A surface that mixes arginine and lysine with a hydrophobic patch and an accessible strand backbone asks a binder to offset positive charge, cover nonpolar side chains and satisfy hydrogen bonds all at once. Such a site on a YlxR domain-containing protein from Actinomycetes was the target for a nanobody (VHH). Every structure and outcome described here was computed, and none comes from a binding measurement.

Target sequence: MRFVAIESSPDQFTAVPDPARKRPGRGAHLHPDPACLVLAERKRAFGRALRLTGVFDSGPLAEVIAAVGTSQ

Starting nanobody: QVQLVESGGGLVQAGGSLRLSCAASGSISSDDDLGWYRQAPGKQRELVAVILVGGLTSYADSVEGRSTISSDNAKNTVYLQLSSLKPEDTAVYYCNAKIIYDDSGEDYDEYWGQGTQVTVSS

Computed backbone of the complex, before any changes:
């Protein structure tokens, strides 16, 4: 799952899915798996991967991952 | 302490493909940052690809869509697959490891390989 960071305020970012590559900015990829998301959050991997300093809201990724897990 | 050994470089024709390997000795965990960088003559070293905890990956714009970073934890090895190679991909490719000691990622040791030459001919 490809996503980009959107700056919502100084040093505050939201990780937003971008599968069609329509949003500007550096992208990153994460497996759509809750365990992968939890590890990335706990170890603060989003900032290191995107080379951004700040706090990340990964809620939009969690929503997509939850939808995949419940749509069976 | 960690030692990194790159392999898989060489001379390849434009449009071709190449798989670089980086074997790590010592303690590497899935929590550590692993990556590939490259440096062309007269240029600064630049990031090519990184793989982080949770399988999170990111690529330089110049290689996104035609490169894949992956790891084999059982073999303590990280790979970089390059395809659709261009003459501008010619560089020394370096493996990089950051051994992360804290949850913020600010306390780490960084290790580099010796580099492997990739040359893409027209």

Residues are numbered sequentially along each chain, not by an antibody scheme. In the starting nanobody, CDR2 residue L56 lay against target F3, L30, A45, F46 and A49, while T57 paired its backbone with target H29. The nanobody's acidic residues supplied salt bridges: D31 and D103 to target K43, D33 to target R48, and framework E64 to target R2 and R21. Each design made swaps in the reference, meaning the best nanobody up to that point.

## Design 1: L34M/V53F/S104D

L34M/V53F/S104D ranked worse than the starting nanobody, which remained the reference. In CDR2, V53 had rested on target K43, and in CDR3, S104 had met target R44, while L34 in CDR1 had no stable partner. The variant could not be placed reliably on the target. A bulky ring at 53 may have crowded the target helix, but the swaps were not tested separately.

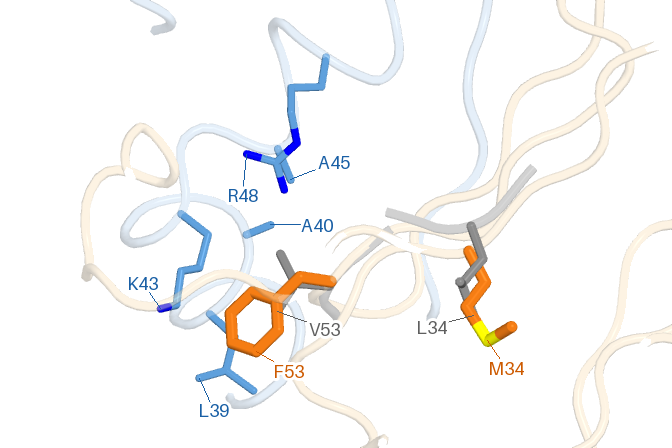
V53F and L34M with target L39, A40, K43, A45 and R48, showing old side chains in gray, new ones in orange and target residues in blue. These views use one predicted model apiece and draw its polar contacts as dashes; the text follows the consensus of the predictions, so the two can differ.

## Design 2: Y59W

Y59W was predicted to strengthen binding and became the reference. The tyrosine at this CDR2 position had touched only target H29, whereas tryptophan lay along target G27, A28 and H29. The broader indole probably helped by covering more of the strand with which CDR2 was already paired.

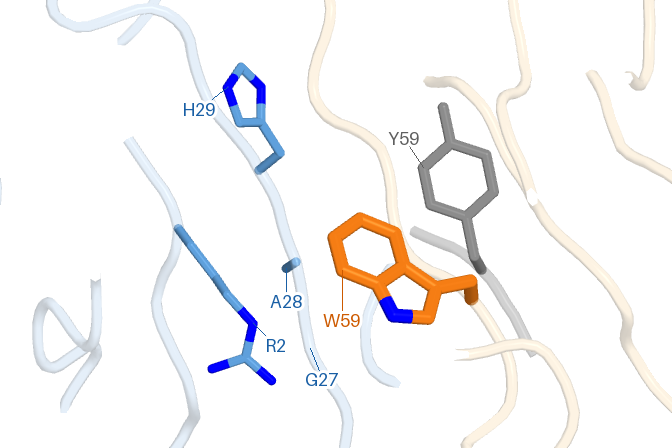
Y59W beside target R2, G27, A28 and H29.

## Design 3: D32A

D32A scored far below the reference and was dropped. D32, in CDR1, had made no lasting contact with the target, yet the alanine variant had no dependable binding geometry. The contacts do not explain this result.

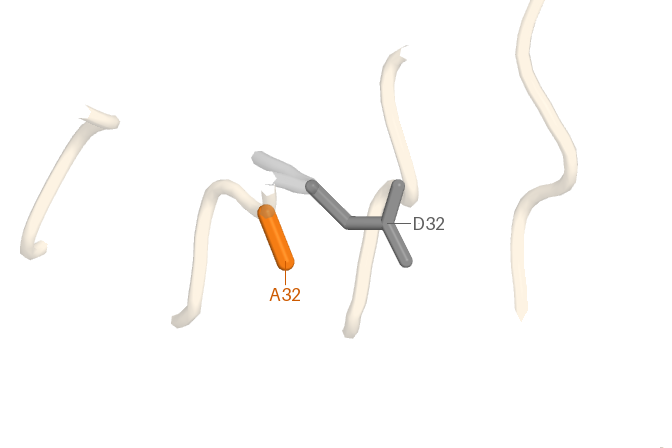
D32A, with no target residue near enough to be drawn.

## Design 4: L56F/T57R

The CDR2 pair L56F/T57R was predicted to be very harmful, so the reference stood. L56 had occupied the hydrophobic patch around target F3, L30 and F46, and T57 had bonded backbone to backbone with target H29. No convincing complex emerged afterward. Phenylalanine may have fitted the patch poorly, or losing the strand-favoring threonine may have loosened the pairing.

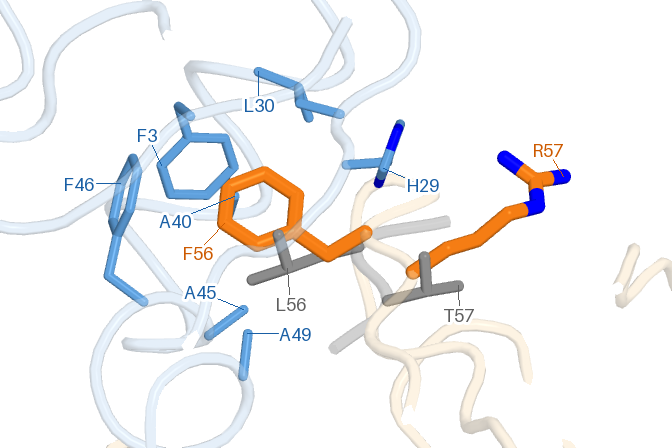
L56F and T57R with target F3, H29, L30, A40, A45, F46 and A49.

## Design 5: G54A

G54A ranked far better and was carried forward. Glycine at this CDR2 position had only grazed target L30, C36 and L39, while alanine settled against target C36, L39 and A40. The added methyl group probably filled a small nonpolar gap beside the helix. Alanine also restricts the backbone more than glycine does, which may have steadied the loop.

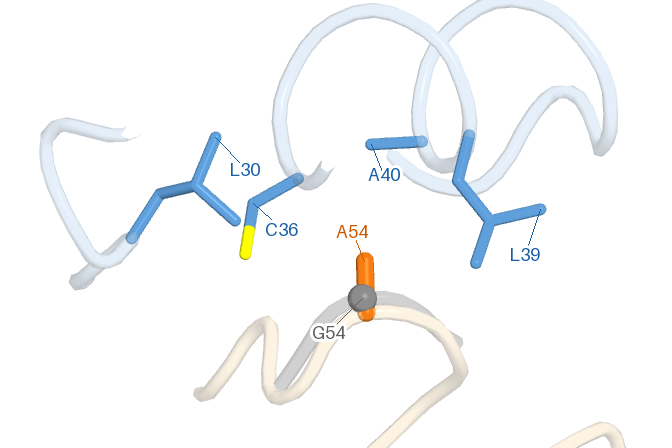
G54A among target L30, C36, L39 and A40.

## Design 6: I100F

I100F, in CDR3, was predicted to weaken binding and was set aside. Isoleucine had lacked a consistent partner, whereas the ring reached target R48, and nanobody D31 gained packing against target K43. However, A54 lost contact with target A40, and S104 with target R44. The new contacts apparently did not repay what was lost elsewhere.

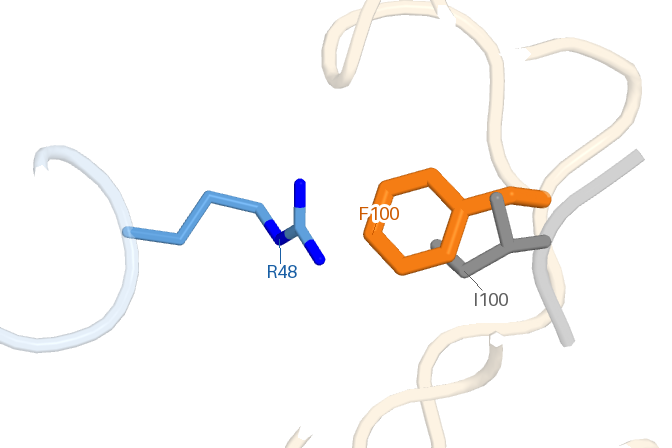
I100F next to target R48.

## Design 7: G55R/L56M/G105A

G55R/L56M/G105A scored below the reference, and the combination was discarded. Where the glycines had hardly reached the target, R55 now lay against target H31 and hydrogen-bonded to it, and A105 met target R48, as did nanobody I100. M56 kept most of leucine's partners but lost target L30, and nanobody L52 came away from target A45. Poorer hydrophobic packing may have outweighed the additions, though no single swap can be blamed.

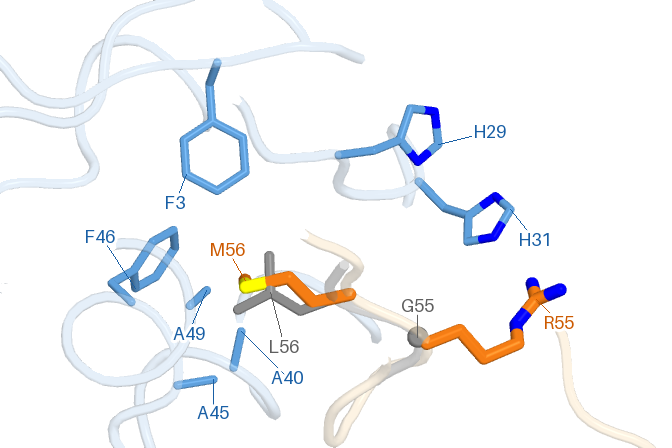
L56M and G55R with target F3, H29, H31, A40, A45, F46 and A49.

## Design 8: L56N/S104T/G105Y

With L56N/S104T/G105Y, the nanobody ranked far worse, leaving the reference unchanged. Its position on the target was too uncertain to assign new contacts. Putting a polar amide where leucine had covered the hydrophobic patch is a plausible cause. The CDR3 swaps could also have contributed, since S104 had touched target R44 and G105 had sat near target R48.

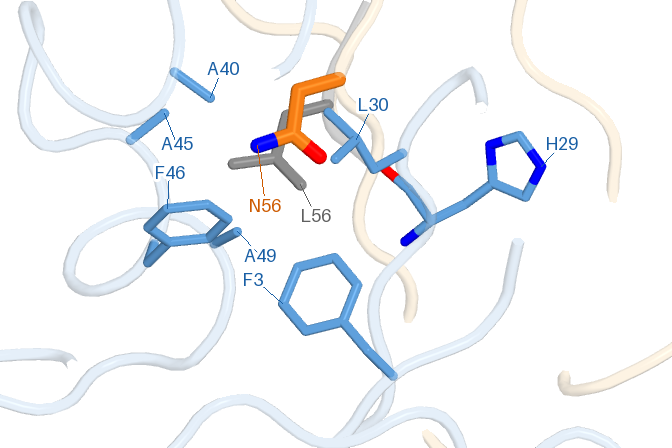
L56N with target F3, H29, L30, A40, A45, F46 and A49.

## Design 9: K98R

K98R was predicted to be harmless but no help, and was not adopted. Both lysine and arginine at this CDR3 position placed a positive charge near target R51, so any repulsion presumably persisted.

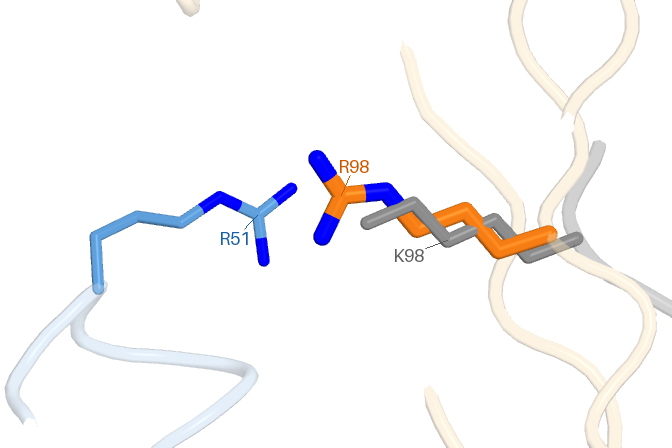
K98R near target R51.

## Design 10: L52V/V53P

L52V/V53P scored above the reference and replaced it. The shorter V52 retained leucine's contacts with target A45, R48 and A49, while P53 kept target K43 and exchanged target L39 for R48. Elsewhere, nanobody D31 gained a backbone hydrogen bond to target R48, V50 reached target A49, and S58 bonded to target R26 in place of the A49 backbone. A54 lost target C36, and L56 lost target A49. A more compact, rigid CDR2 may have seated better overall, an effect that can be credited only to the pair.

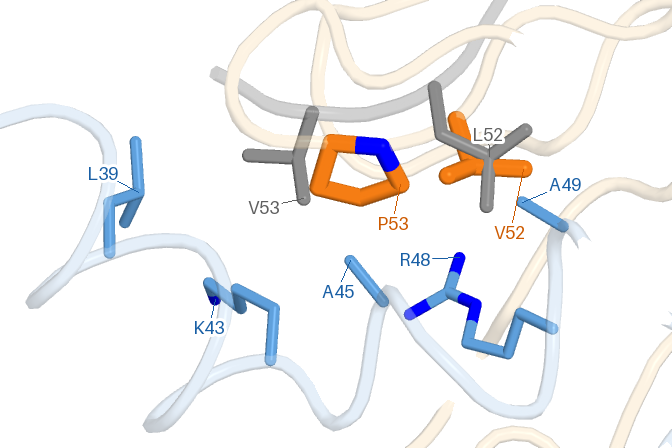
L52V and V53P alongside target L39, K43, A45, R48 and A49.

## Design 11: D32A

D32A, made this time in the newer reference, ranked about level with it and was not kept. Aspartate and alanine both just brushed target R48, and neighboring D31 traded its backbone hydrogen bond to that arginine for a salt bridge. The contrast with design 3 suggests that the intervening CDR2 swaps had made the nanobody less dependent on D32.

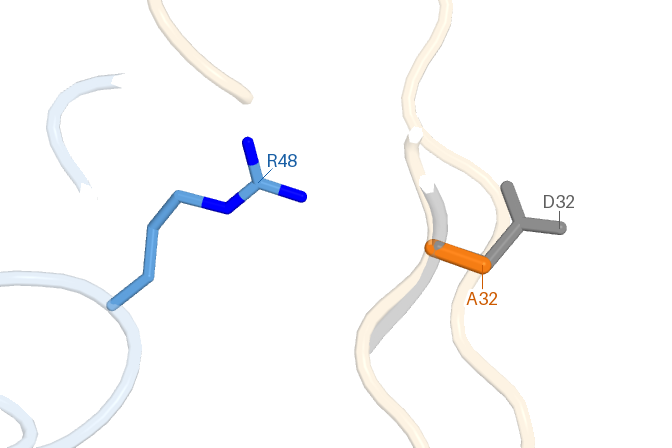
D32A near target R48.

## Design 12: V52L/P53V/W59Y

V52L/P53V/W59Y was predicted to weaken binding greatly, and the reference held. These reversions left G54A as the only change from the start. W59 had covered target G27, A28 and H29 and shared a backbone hydrogen bond with G27, but tyrosine touched H29 alone. The contact shifts of design 10 were also undone. The size of the drop fits the loss of both earlier gains, without showing which mattered more.

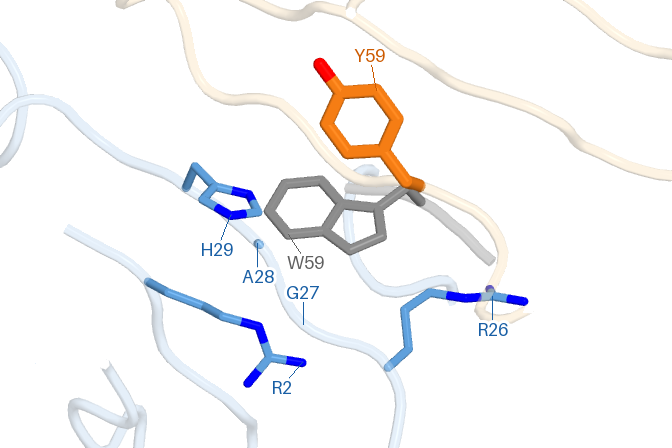
W59Y with target R2, R26, G27, A28 and H29.

## Design 13: V50A/T57I/S58R

V50A/T57I/S58R, all in CDR2, scored far below the reference and went no further. V50 had touched target A49, and T57 had paired with target H29. S58 had nestled against target A28 and A49 while hydrogen-bonding to target R26 and the G27 backbone. The variant gave no trustworthy complex. A long cation may have been hard to fit in serine's place beside a target arginine, although the other swaps could share responsibility.

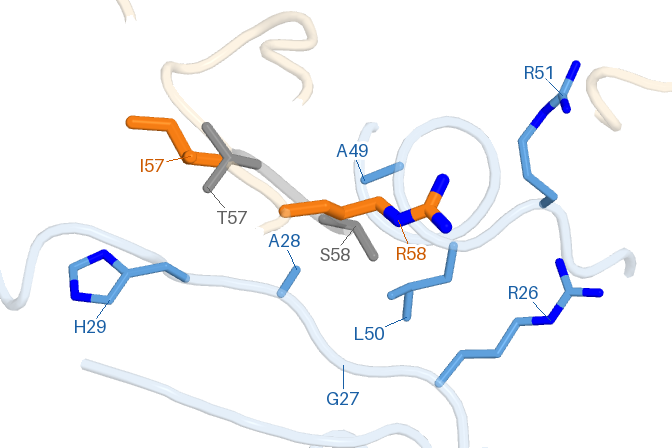
S58R and T57I with target R26, G27, A28, H29, A49, L50 and R51.

## Design 14: G55R/I100F/G105Q

G55R/I100F/G105Q was predicted to be helpful and became the reference. Positions that had made little or no contact each found a partner: R55 packed and hydrogen-bonded with target H31, F100 leaned on target R48, and Q105 reached target K43. Nanobody L56 also regained target A49.

G55R had been part of a lower-ranked design that also replaced L56, and I100F alone had ranked worse before positions 52 and 53 changed. Context may therefore have decided their value, or G105Q may have supplied much of the gain. No design separated these possibilities.

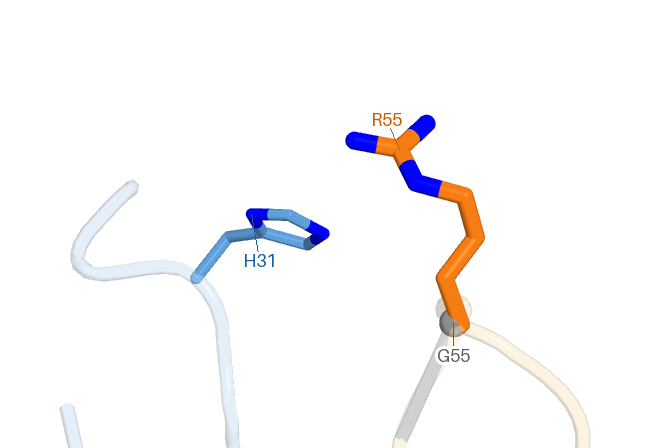
G55R beside target H31.

## Design 15: V50M/V52E

V50M/V52E ranked far worse, so both valines stayed. V50 had rested on target A49, and V52 on target A45, R48 and A49, but the new residues could not be located with any certainty. Although glutamate might seem suited to a basic target, position 52 faced alanines as well as arginine. Burying a charge there may have been costly, and the longer methionine may have added crowding.

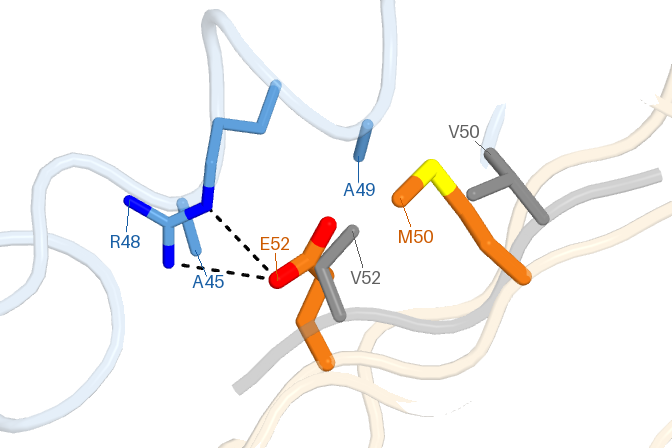
V52E and V50M with target A45, R48 and A49.

## Design 16: D33E

The CDR1 swap D33E scored below the reference and was not retained. Aspartate had both packed against target R48 and formed a salt bridge with it. Glutamate bridged to target R48 and R51, but the packing disappeared, as did nanobody D31's backbone hydrogen bond to R48. The shorter acid's close fit seems to have been worth more than the extra charge pairing.

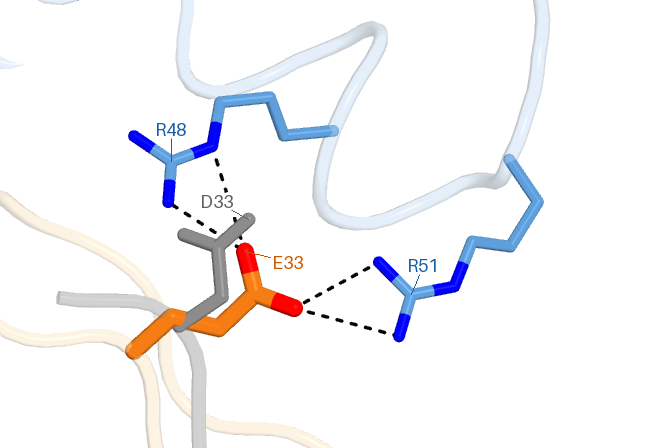
D33E with target R48 and R51.

## Design 17: V50P

A large weakening of binding was predicted for V50P, and the reference was kept. Valine had contacted target A49, while the proline variant had no well-defined placement. Proline lacks a backbone amide hydrogen and suits strands poorly, so it may have distorted the strand leading into CDR2.

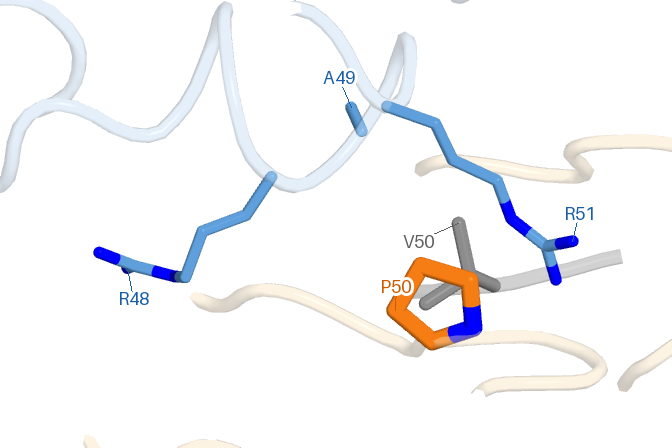
V50P near target R48, A49 and R51.

## The final design and the site

Design 14 was the best overall and ranked far better than the start, with a confidently predicted interface. It carried L52V/V53P/G54A/G55R/Y59W/I100F/G105Q.

Final nanobody: QVQLVESGGGLVQAGGSLRLSCAASGSISSDDDLGWYRQAPGKQRELVAVIVPARLTSWADSVEGRSTISSDNAKNTVYLQLSSLKPEDTAVYYCNAKIFYDDSQEDYDEYWGQGTQVTVSS

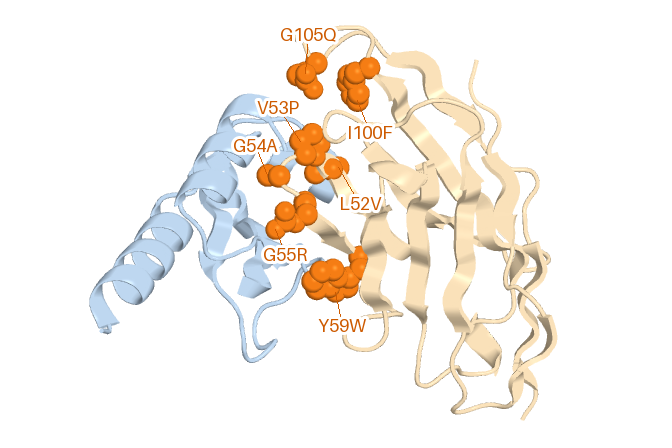
The whole final complex, with the target in pale blue, the nanobody in pale orange and side chains that differ from the start as orange spheres.

The predictions favored an interface carried by a closely fitted CDR2. The clearest single gains came from a small nonpolar alanine at 54, against target L39 and A40, and a broad tryptophan at 59, along target G27 to H29. Compact V50, V52 and P53 suited the helical surface, leucine at 56 covered the hydrophobic patch, and T57 and S58 hydrogen-bonded along the target strand and adjoining loop.

Around that core, the favored design kept acids facing target cations: D31 at K43, the short D33 at R48, and E64 at R2 and R21. Nanobody R55, F100 and Q105 added contacts with target H31, R48 and K43, but were supported only as a set.

The predictions argued against proline at 50 and a longer acid at 33. They also disfavored every design that replaced L56 or T57, or put a charge at 52 or 58, although those swaps always came with others. D32 was safest left in place, since its removal was tolerated in only one background. Extra contacts alone did not ensure a better rank, particularly when existing packing was lost in exchange.